Student: The target is a bacterial acylphosphatase: MHHLHLVVGGRVQGVGFRVFTRQRARELGVLGTVRNLPNGTVEVRAEGAREALEQFRARVLAGPTYARVDLVEEYWDEGGSRHTDFRILA

The starting antibody Fv is: VH: EVQLVQSGAEVKKPGASVKVSCKASGYTSTINFDHWVRQAPGQGLEWIGYISALSGRTTYARKFQGRVTMTADTSTSTVYMELSSLRSEDTAVYYCARIVLPPFDEVLYWGQGTLVTVSS VL: DVQVTQSPSSLSASVGDRVTITCRSSQSLLDEDADDDVSWYLHKPGKAPQLLIYEVSIRASGVPDRFSGSGSGTDFTLTISSLQPEDFATYYCQQDDDWIWTFGQGTKVEIK

How does it sit?

Tutor: All structures and binding effects here are computed, not observed. Numbering is sequential along each chain; binder residues carry VH or VL, and the others are the target's.

VL Asp31, VL Asp35 and VL Glu55 form salt bridges with Arg18, Arg22 and Arg45 respectively, while VL Asp37 and VL Asp96 share Arg35. VH Phe33, VH Tyr50, VH Leu101 and VL Trp99 gather around Leu37 and Pro38.

Student: What does the first step, VH S55I+L101V+F104L with VL D36N, do?

Tutor: Beforehand, VH Ser55 touches Asn39, VH Leu101 meets Leu37 and Glu43, VH Phe104 covers a patch including His5 and Tyr75, and VL Asp36's backbone hydrogen-bonds to Arg87. The variant is predicted to bind worse. VH Leu104 has no steady partner, and the Glu43 contact and Arg87 bond disappear. Smaller side chains may fill the interface poorly, but no edit is isolated.

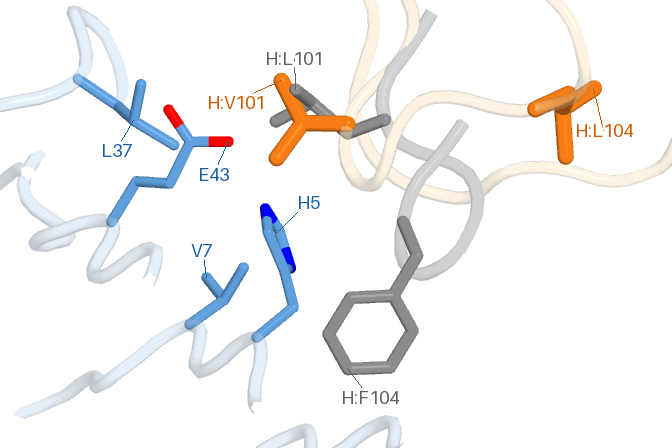
VH F104L+L101V near His5, Val7, Leu37 and Glu43, with the old binder overlaid on the new pose: old side chains gray, new orange, target blue. Each close-up shows one of several predicted models, with close polar atoms joined by dashes; some don't hold up in repeat predictions, and the text doesn't count them.

Student: VL Trp99 lies against Arg35, Leu37 and Pro38 and hydrogen-bonds to Asn36's backbone. What about VL W99Y?

Tutor: It is expected to be a much weaker binder. No reliable pose emerges, so I can only suspect that tyrosine's smaller ring covers too little.

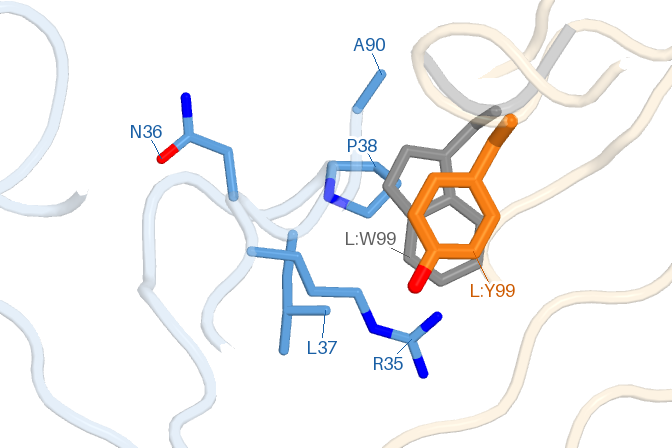
VL W99Y beside Arg35, Asn36, Leu37 and Pro38.

Student: And VL D31Y+D37E+I58L+D98E?

Tutor: The original residues, in order, pair with Arg18, pair with Arg35, rest on His83 and graze Ala90. This set underperforms badly in silico. Its placement is uncertain, leaving disrupted salt bridges as only a guess.

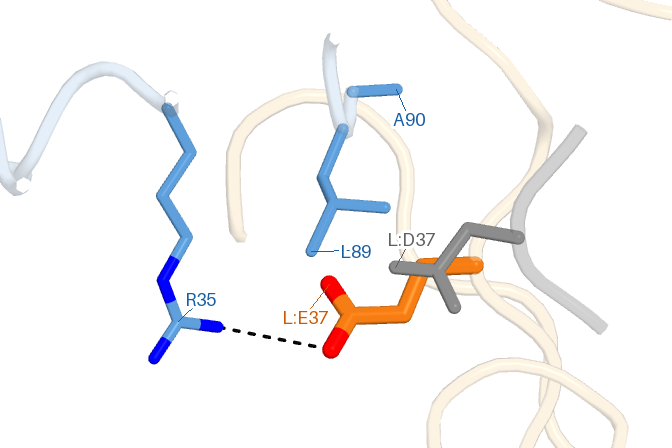
VL D37E near Arg35, Leu89 and Ala90.

Student: How about VH L101T+P103H with VL A34F+W99Q?

Tutor: Besides VH Leu101 and VL Trp99 on Leu37, this replaces VH Pro103 on Tyr75 and VL Ala34 on Ile88 and Ala90. It is predicted to be very harmful, with no dependable pose. Polar replacements may suit the nonpolar patch poorly, though the edits can't be separated.

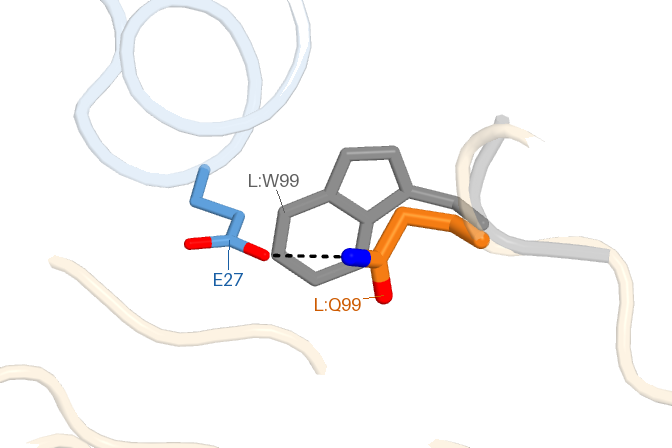
VL W99Q and Glu27, with the old binder overlaid on the new pose.

Student: VL Ile58 rests on His83. What does VL I58K do?

Tutor: It is predicted to bind worse. The lysine only brushes Arg82, His83 and Arg87, although VH Glu106 gains a salt bridge to Arg35. Lost packing and positive charge near arginines are plausible costs.

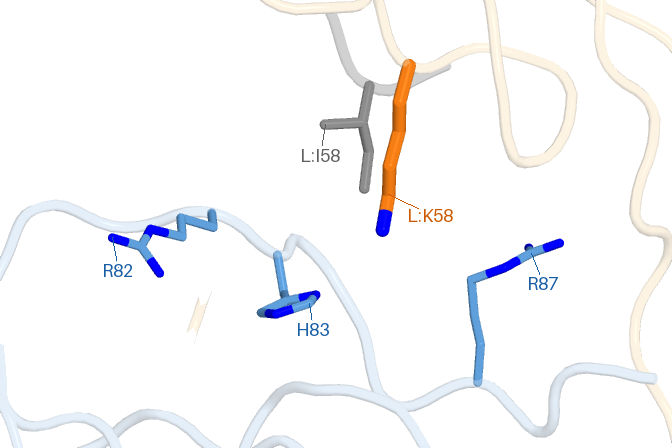
VL I58K among Arg82, His83 and Arg87.

Student: And VH S52D, where the serine skims Pro38 and Asn39?

Tutor: That outperforms the start in silico and becomes the incumbent. The aspartate settles against Asn39, while VH Ile31 leaves Val7. A closer fit to this polar loop residue may explain the gain.

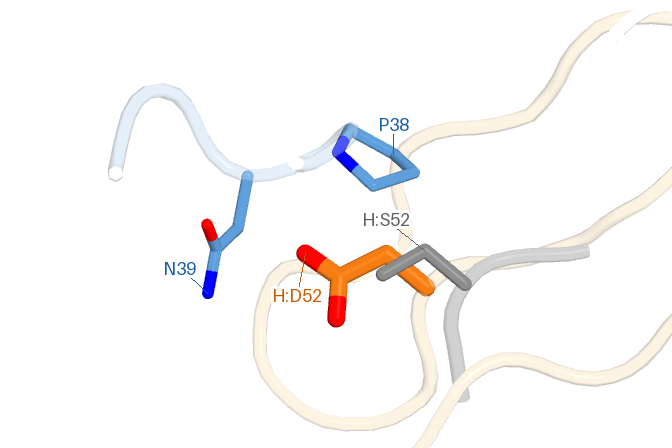
VH S52D beside Pro38 and Asn39.

Student: VL Asp35 pairs with Arg22, touches Arg87 and hydrogen-bonds to Ile88's backbone. What about VL D35E?

Tutor: It is expected to be a weaker binder. Glutamate keeps the backbone-to-backbone bond but loses the other Ile88 bond and the salt bridge, and approaches negatively charged Asp85. The extra methylene probably misplaces the charge.

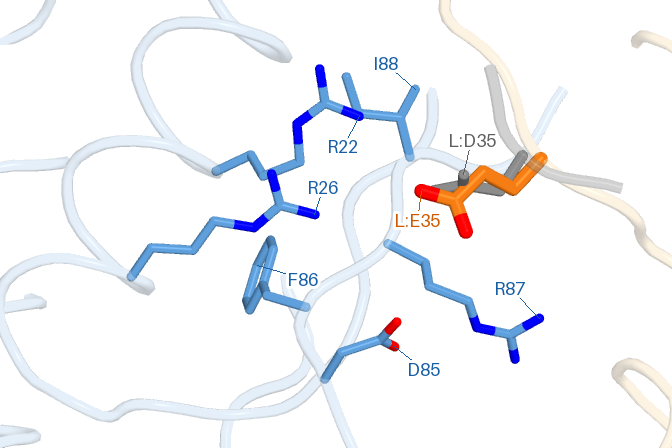
VL D35E near Arg22, Asp85, Arg87 and Ile88.

Student: What does VL W99Y do on this incumbent, with tryptophan still spanning Arg35 through Pro38?

Tutor: Again it is predicted to bind far worse. Tyrosine retains Asn36, Leu37 and Pro38 but misses Arg35, and VL Glu55 loses its bonds to Arg45 and His83. Tryptophan's broader ring may steady the wider interface.

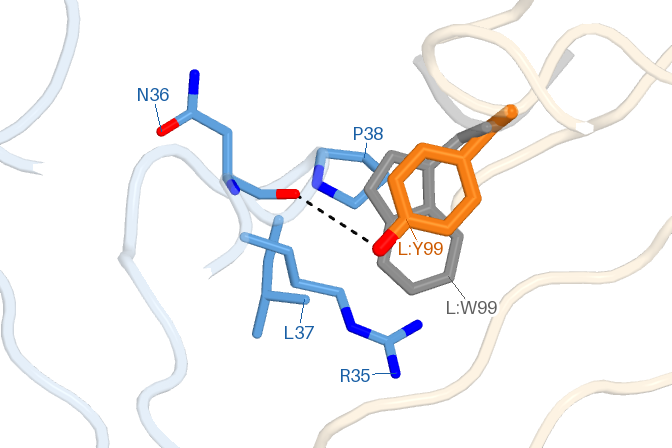
VL W99Y with Arg35, Asn36, Leu37 and Pro38.

Student: VL Ser57 has no steady partner. How does VL S57D fare?

Tutor: It is predicted to be helpful and is carried forward. The aspartate forms a salt bridge with Arg87, apparently outweighing the loss of VL Asp36's backbone bond to that arginine.

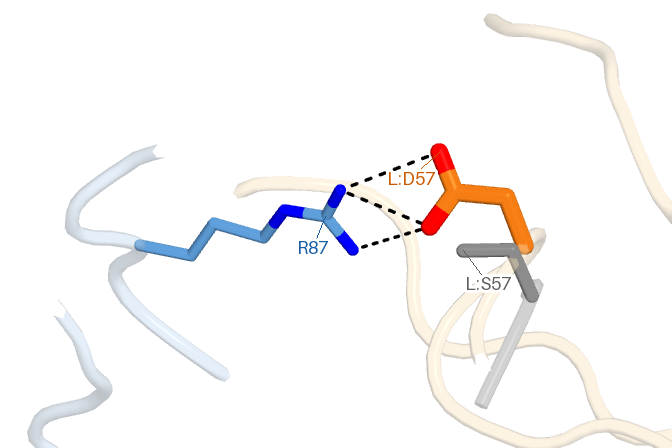
VL S57D beside Arg87.

Student: Next, VH L101I+F104S+D105E with VL D37N?

Tutor: In the incumbent, VH Leu101 touches His5, Leu37 and Glu43, VH Phe104 and VH Asp105 merely graze Tyr75 and Arg82, and VL Asp37 pairs with Arg35 and touches Leu89. The result is expected to be a stronger binder and becomes the incumbent. VH Ile101 keeps Leu37 and Glu43, the other edited VH residues make no steady contact, and VL Asn37 gives up the salt bridge. VL Leu29 gains Ala90, but the contacts don't readily explain the improvement.

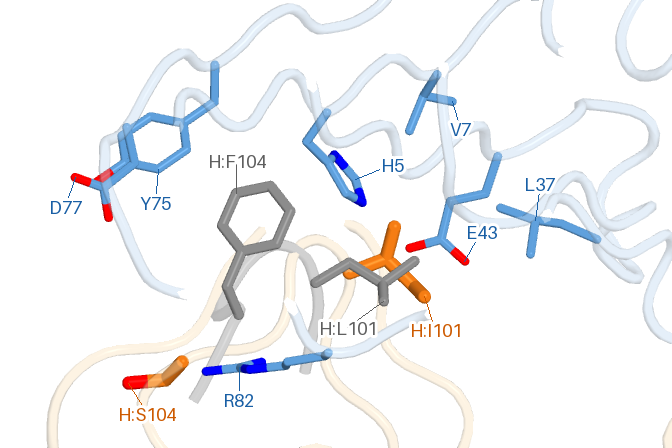
VH L101I+F104S near His5, Leu37, Glu43 and Tyr75.

Student: VL Ala34 now rests on Ala90. And VL A34V?

Tutor: It underperforms in silico. Valine still meets Ala90, but VL Asp31 and VL Asp35 lose their salt bridges, with VL Asp33 taking over Arg22. The branched side chain may shift this acidic loop.

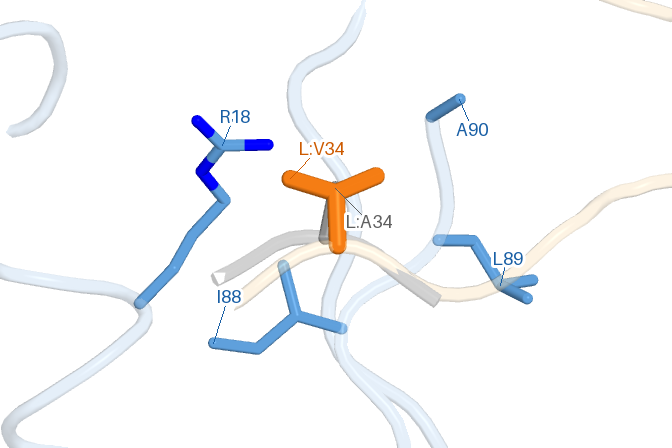
VL A34V near Arg18, Ile88 and Ala90.

Student: What about VH S55N, where the serine now lacks a steady contact?

Tutor: It is predicted to be harmless but no gain, so the incumbent stays. Asparagine just grazes Asn39, probably too lightly to matter.

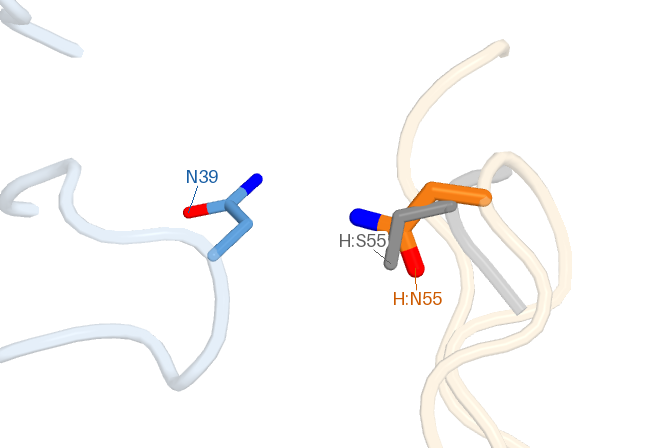
VH S55N beside Asn39.

Student: And VH T30P+V100I with VL N37D+D57S?

Tutor: Neither VH residue has a steady partner; VL Asn37 skims Arg35, Leu89 and Ala90, and VL Asp57 pairs with Arg87. This step is predicted to be very harmful. The Arg87 salt bridge goes, and VL Asp37 touches Leu89 without regaining its bridge to Arg35. Losing the Arg87 pairing likely contributes, but the VH edits could also reshape their loops, since contacts with Val7 and Glu43 vanish.

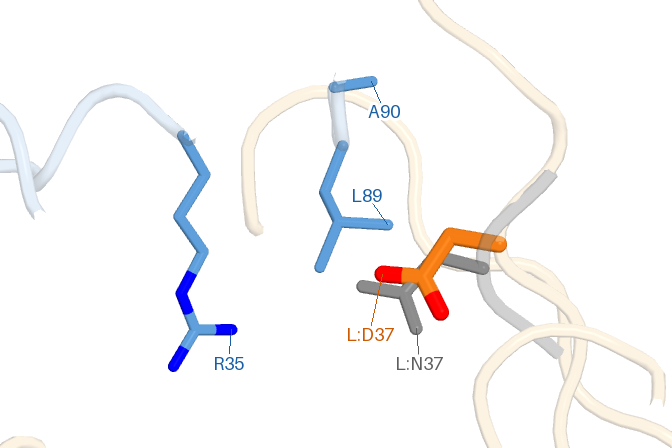
VL N37D near Arg35, Leu89 and Ala90.

Student: What does VL W99I do at tryptophan's seat on Arg35 through Pro38?

Tutor: It is expected to be a far weaker binder, with no trustworthy pose. Hydrophobicity alone seems insufficient; isoleucine lacks both the broad ring and its hydrogen-bond donor.

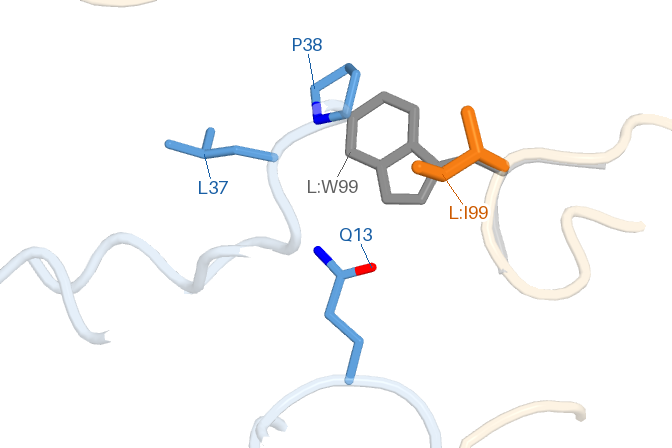
VL W99I with Gln13, Leu37 and Pro38, the old binder overlaid on the new pose.

Student: VL Asp98 brushes Ala90. How about VL D98S?

Tutor: It is predicted to bind about as well and isn't kept. Its backbone hydrogen-bonds to Ala90's, while VL Leu29 loses Ala90, perhaps an even trade.

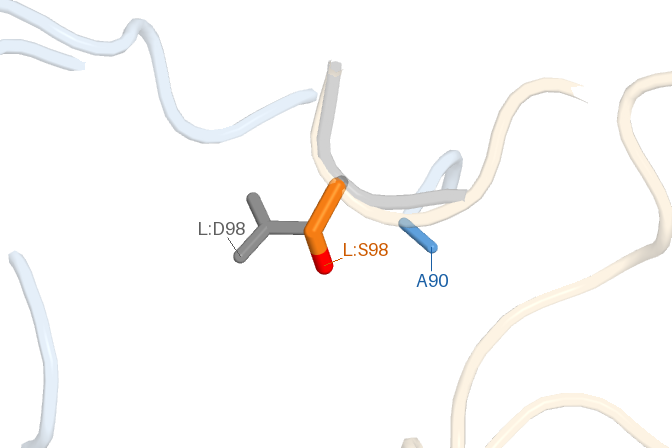
VL D98S beside Ala90.

Student: And VH I31L, with the isoleucine currently back against Val7?

Tutor: It ties in silico, leaving the incumbent in place. Leucine also meets Val7, suggesting either shape serves.

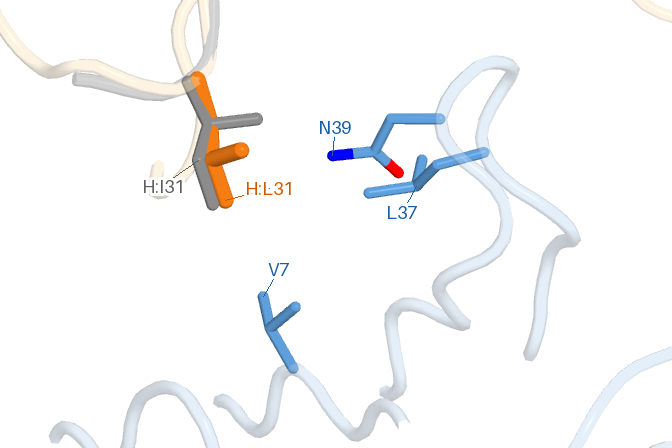
VH I31L near Val7, Leu37 and Asn39.

Student: What about VL I58A, at the His83 contact?

Tutor: That is predicted to be harmful. Alanine has no steady contact, and VL Glu55 loses its hydrogen bond to His83. Together with the lysine result, this suggests His83 favors a sizeable nonpolar neighbor.

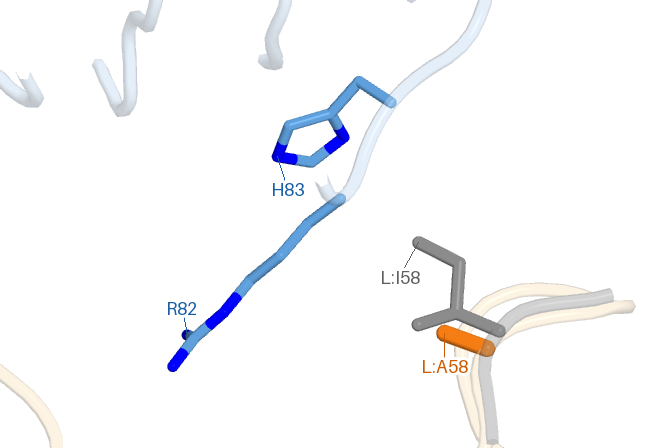
VL I58A near Arg82 and His83.

Student: Framework residue VL Tyr54 lightly touches Arg45 and Arg82. And VL Y54D?

Tutor: Predicted binding is about unchanged, so it isn't adopted. Aspartate pairs with Arg82, but VL Leu29 leaves Ala90. That loss, or the cost of stripping water from the charges, may cancel the benefit.

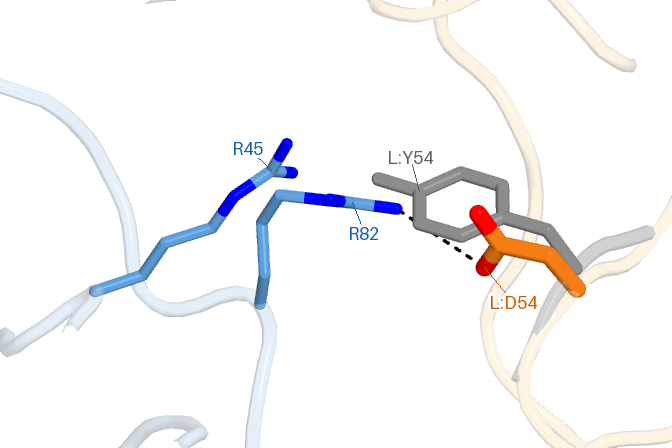
VL Y54D near Arg45 and Arg82.

Student: Which design is best overall?

Tutor: The one carrying VH S52D+L101I+F104S+D105E and VL D37N+S57D, which is predicted to bind far better than the start, with a confidently modelled interface: VH: EVQLVQSGAEVKKPGASVKVSCKASGYTSTINFDHWVRQAPGQGLEWIGYIDALSGRTTYARKFQGRVTMTADTSTSTVYMELSSLRSEDTAVYYCARIVIPPSEEVLYWGQGTLVTVSS VL: DVQVTQSPSSLSASVGDRVTITCRSSQSLLDEDADDNVSWYLHKPGKAPQLLIYEVDIRASGVPDRFSGSGSGTDFTLTISSLQPEDFATYYCQQDDDWIWTFGQGTKVEIK

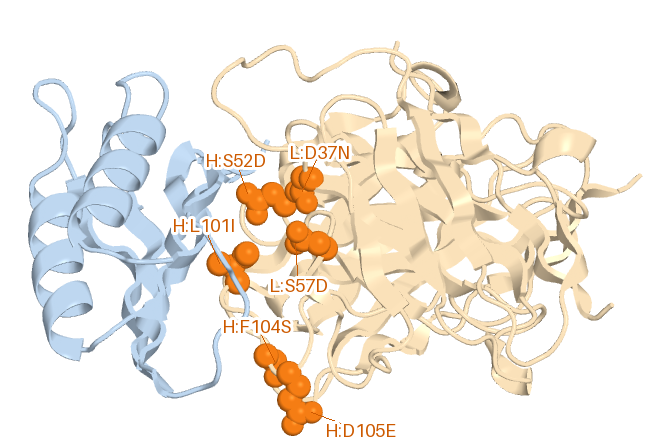
The final complex, target pale blue and binder pale orange, with side chains that differ from the start as orange spheres.

Student: So what does this target want from a binder?

Tutor: The predictions favor nonpolar cover over Leu37 and Pro38, above all from VL Trp99, accompanied by VH Phe33, VH Tyr50 and VH Ile101. They also favor VH Asp52 against Asn39 and VL Ile58 against His83.

The arginines are met by well-placed acids: VL Asp31 for Arg18, VL Asp35 for Arg22, VL Glu55 for Arg45, VL Asp57 for Arg87 and VL Asp96 for Arg35. Of these, only VL Asp35 and VL Asp57 are supported by single edits, and an extra salt bridge doesn't always help.

The predictions argue against replacing VL Trp99, lengthening VL Asp35, enlarging VL Ala34, or making VL Ile58 small or positive. Even conservative edits can be costly where reach and shape matter.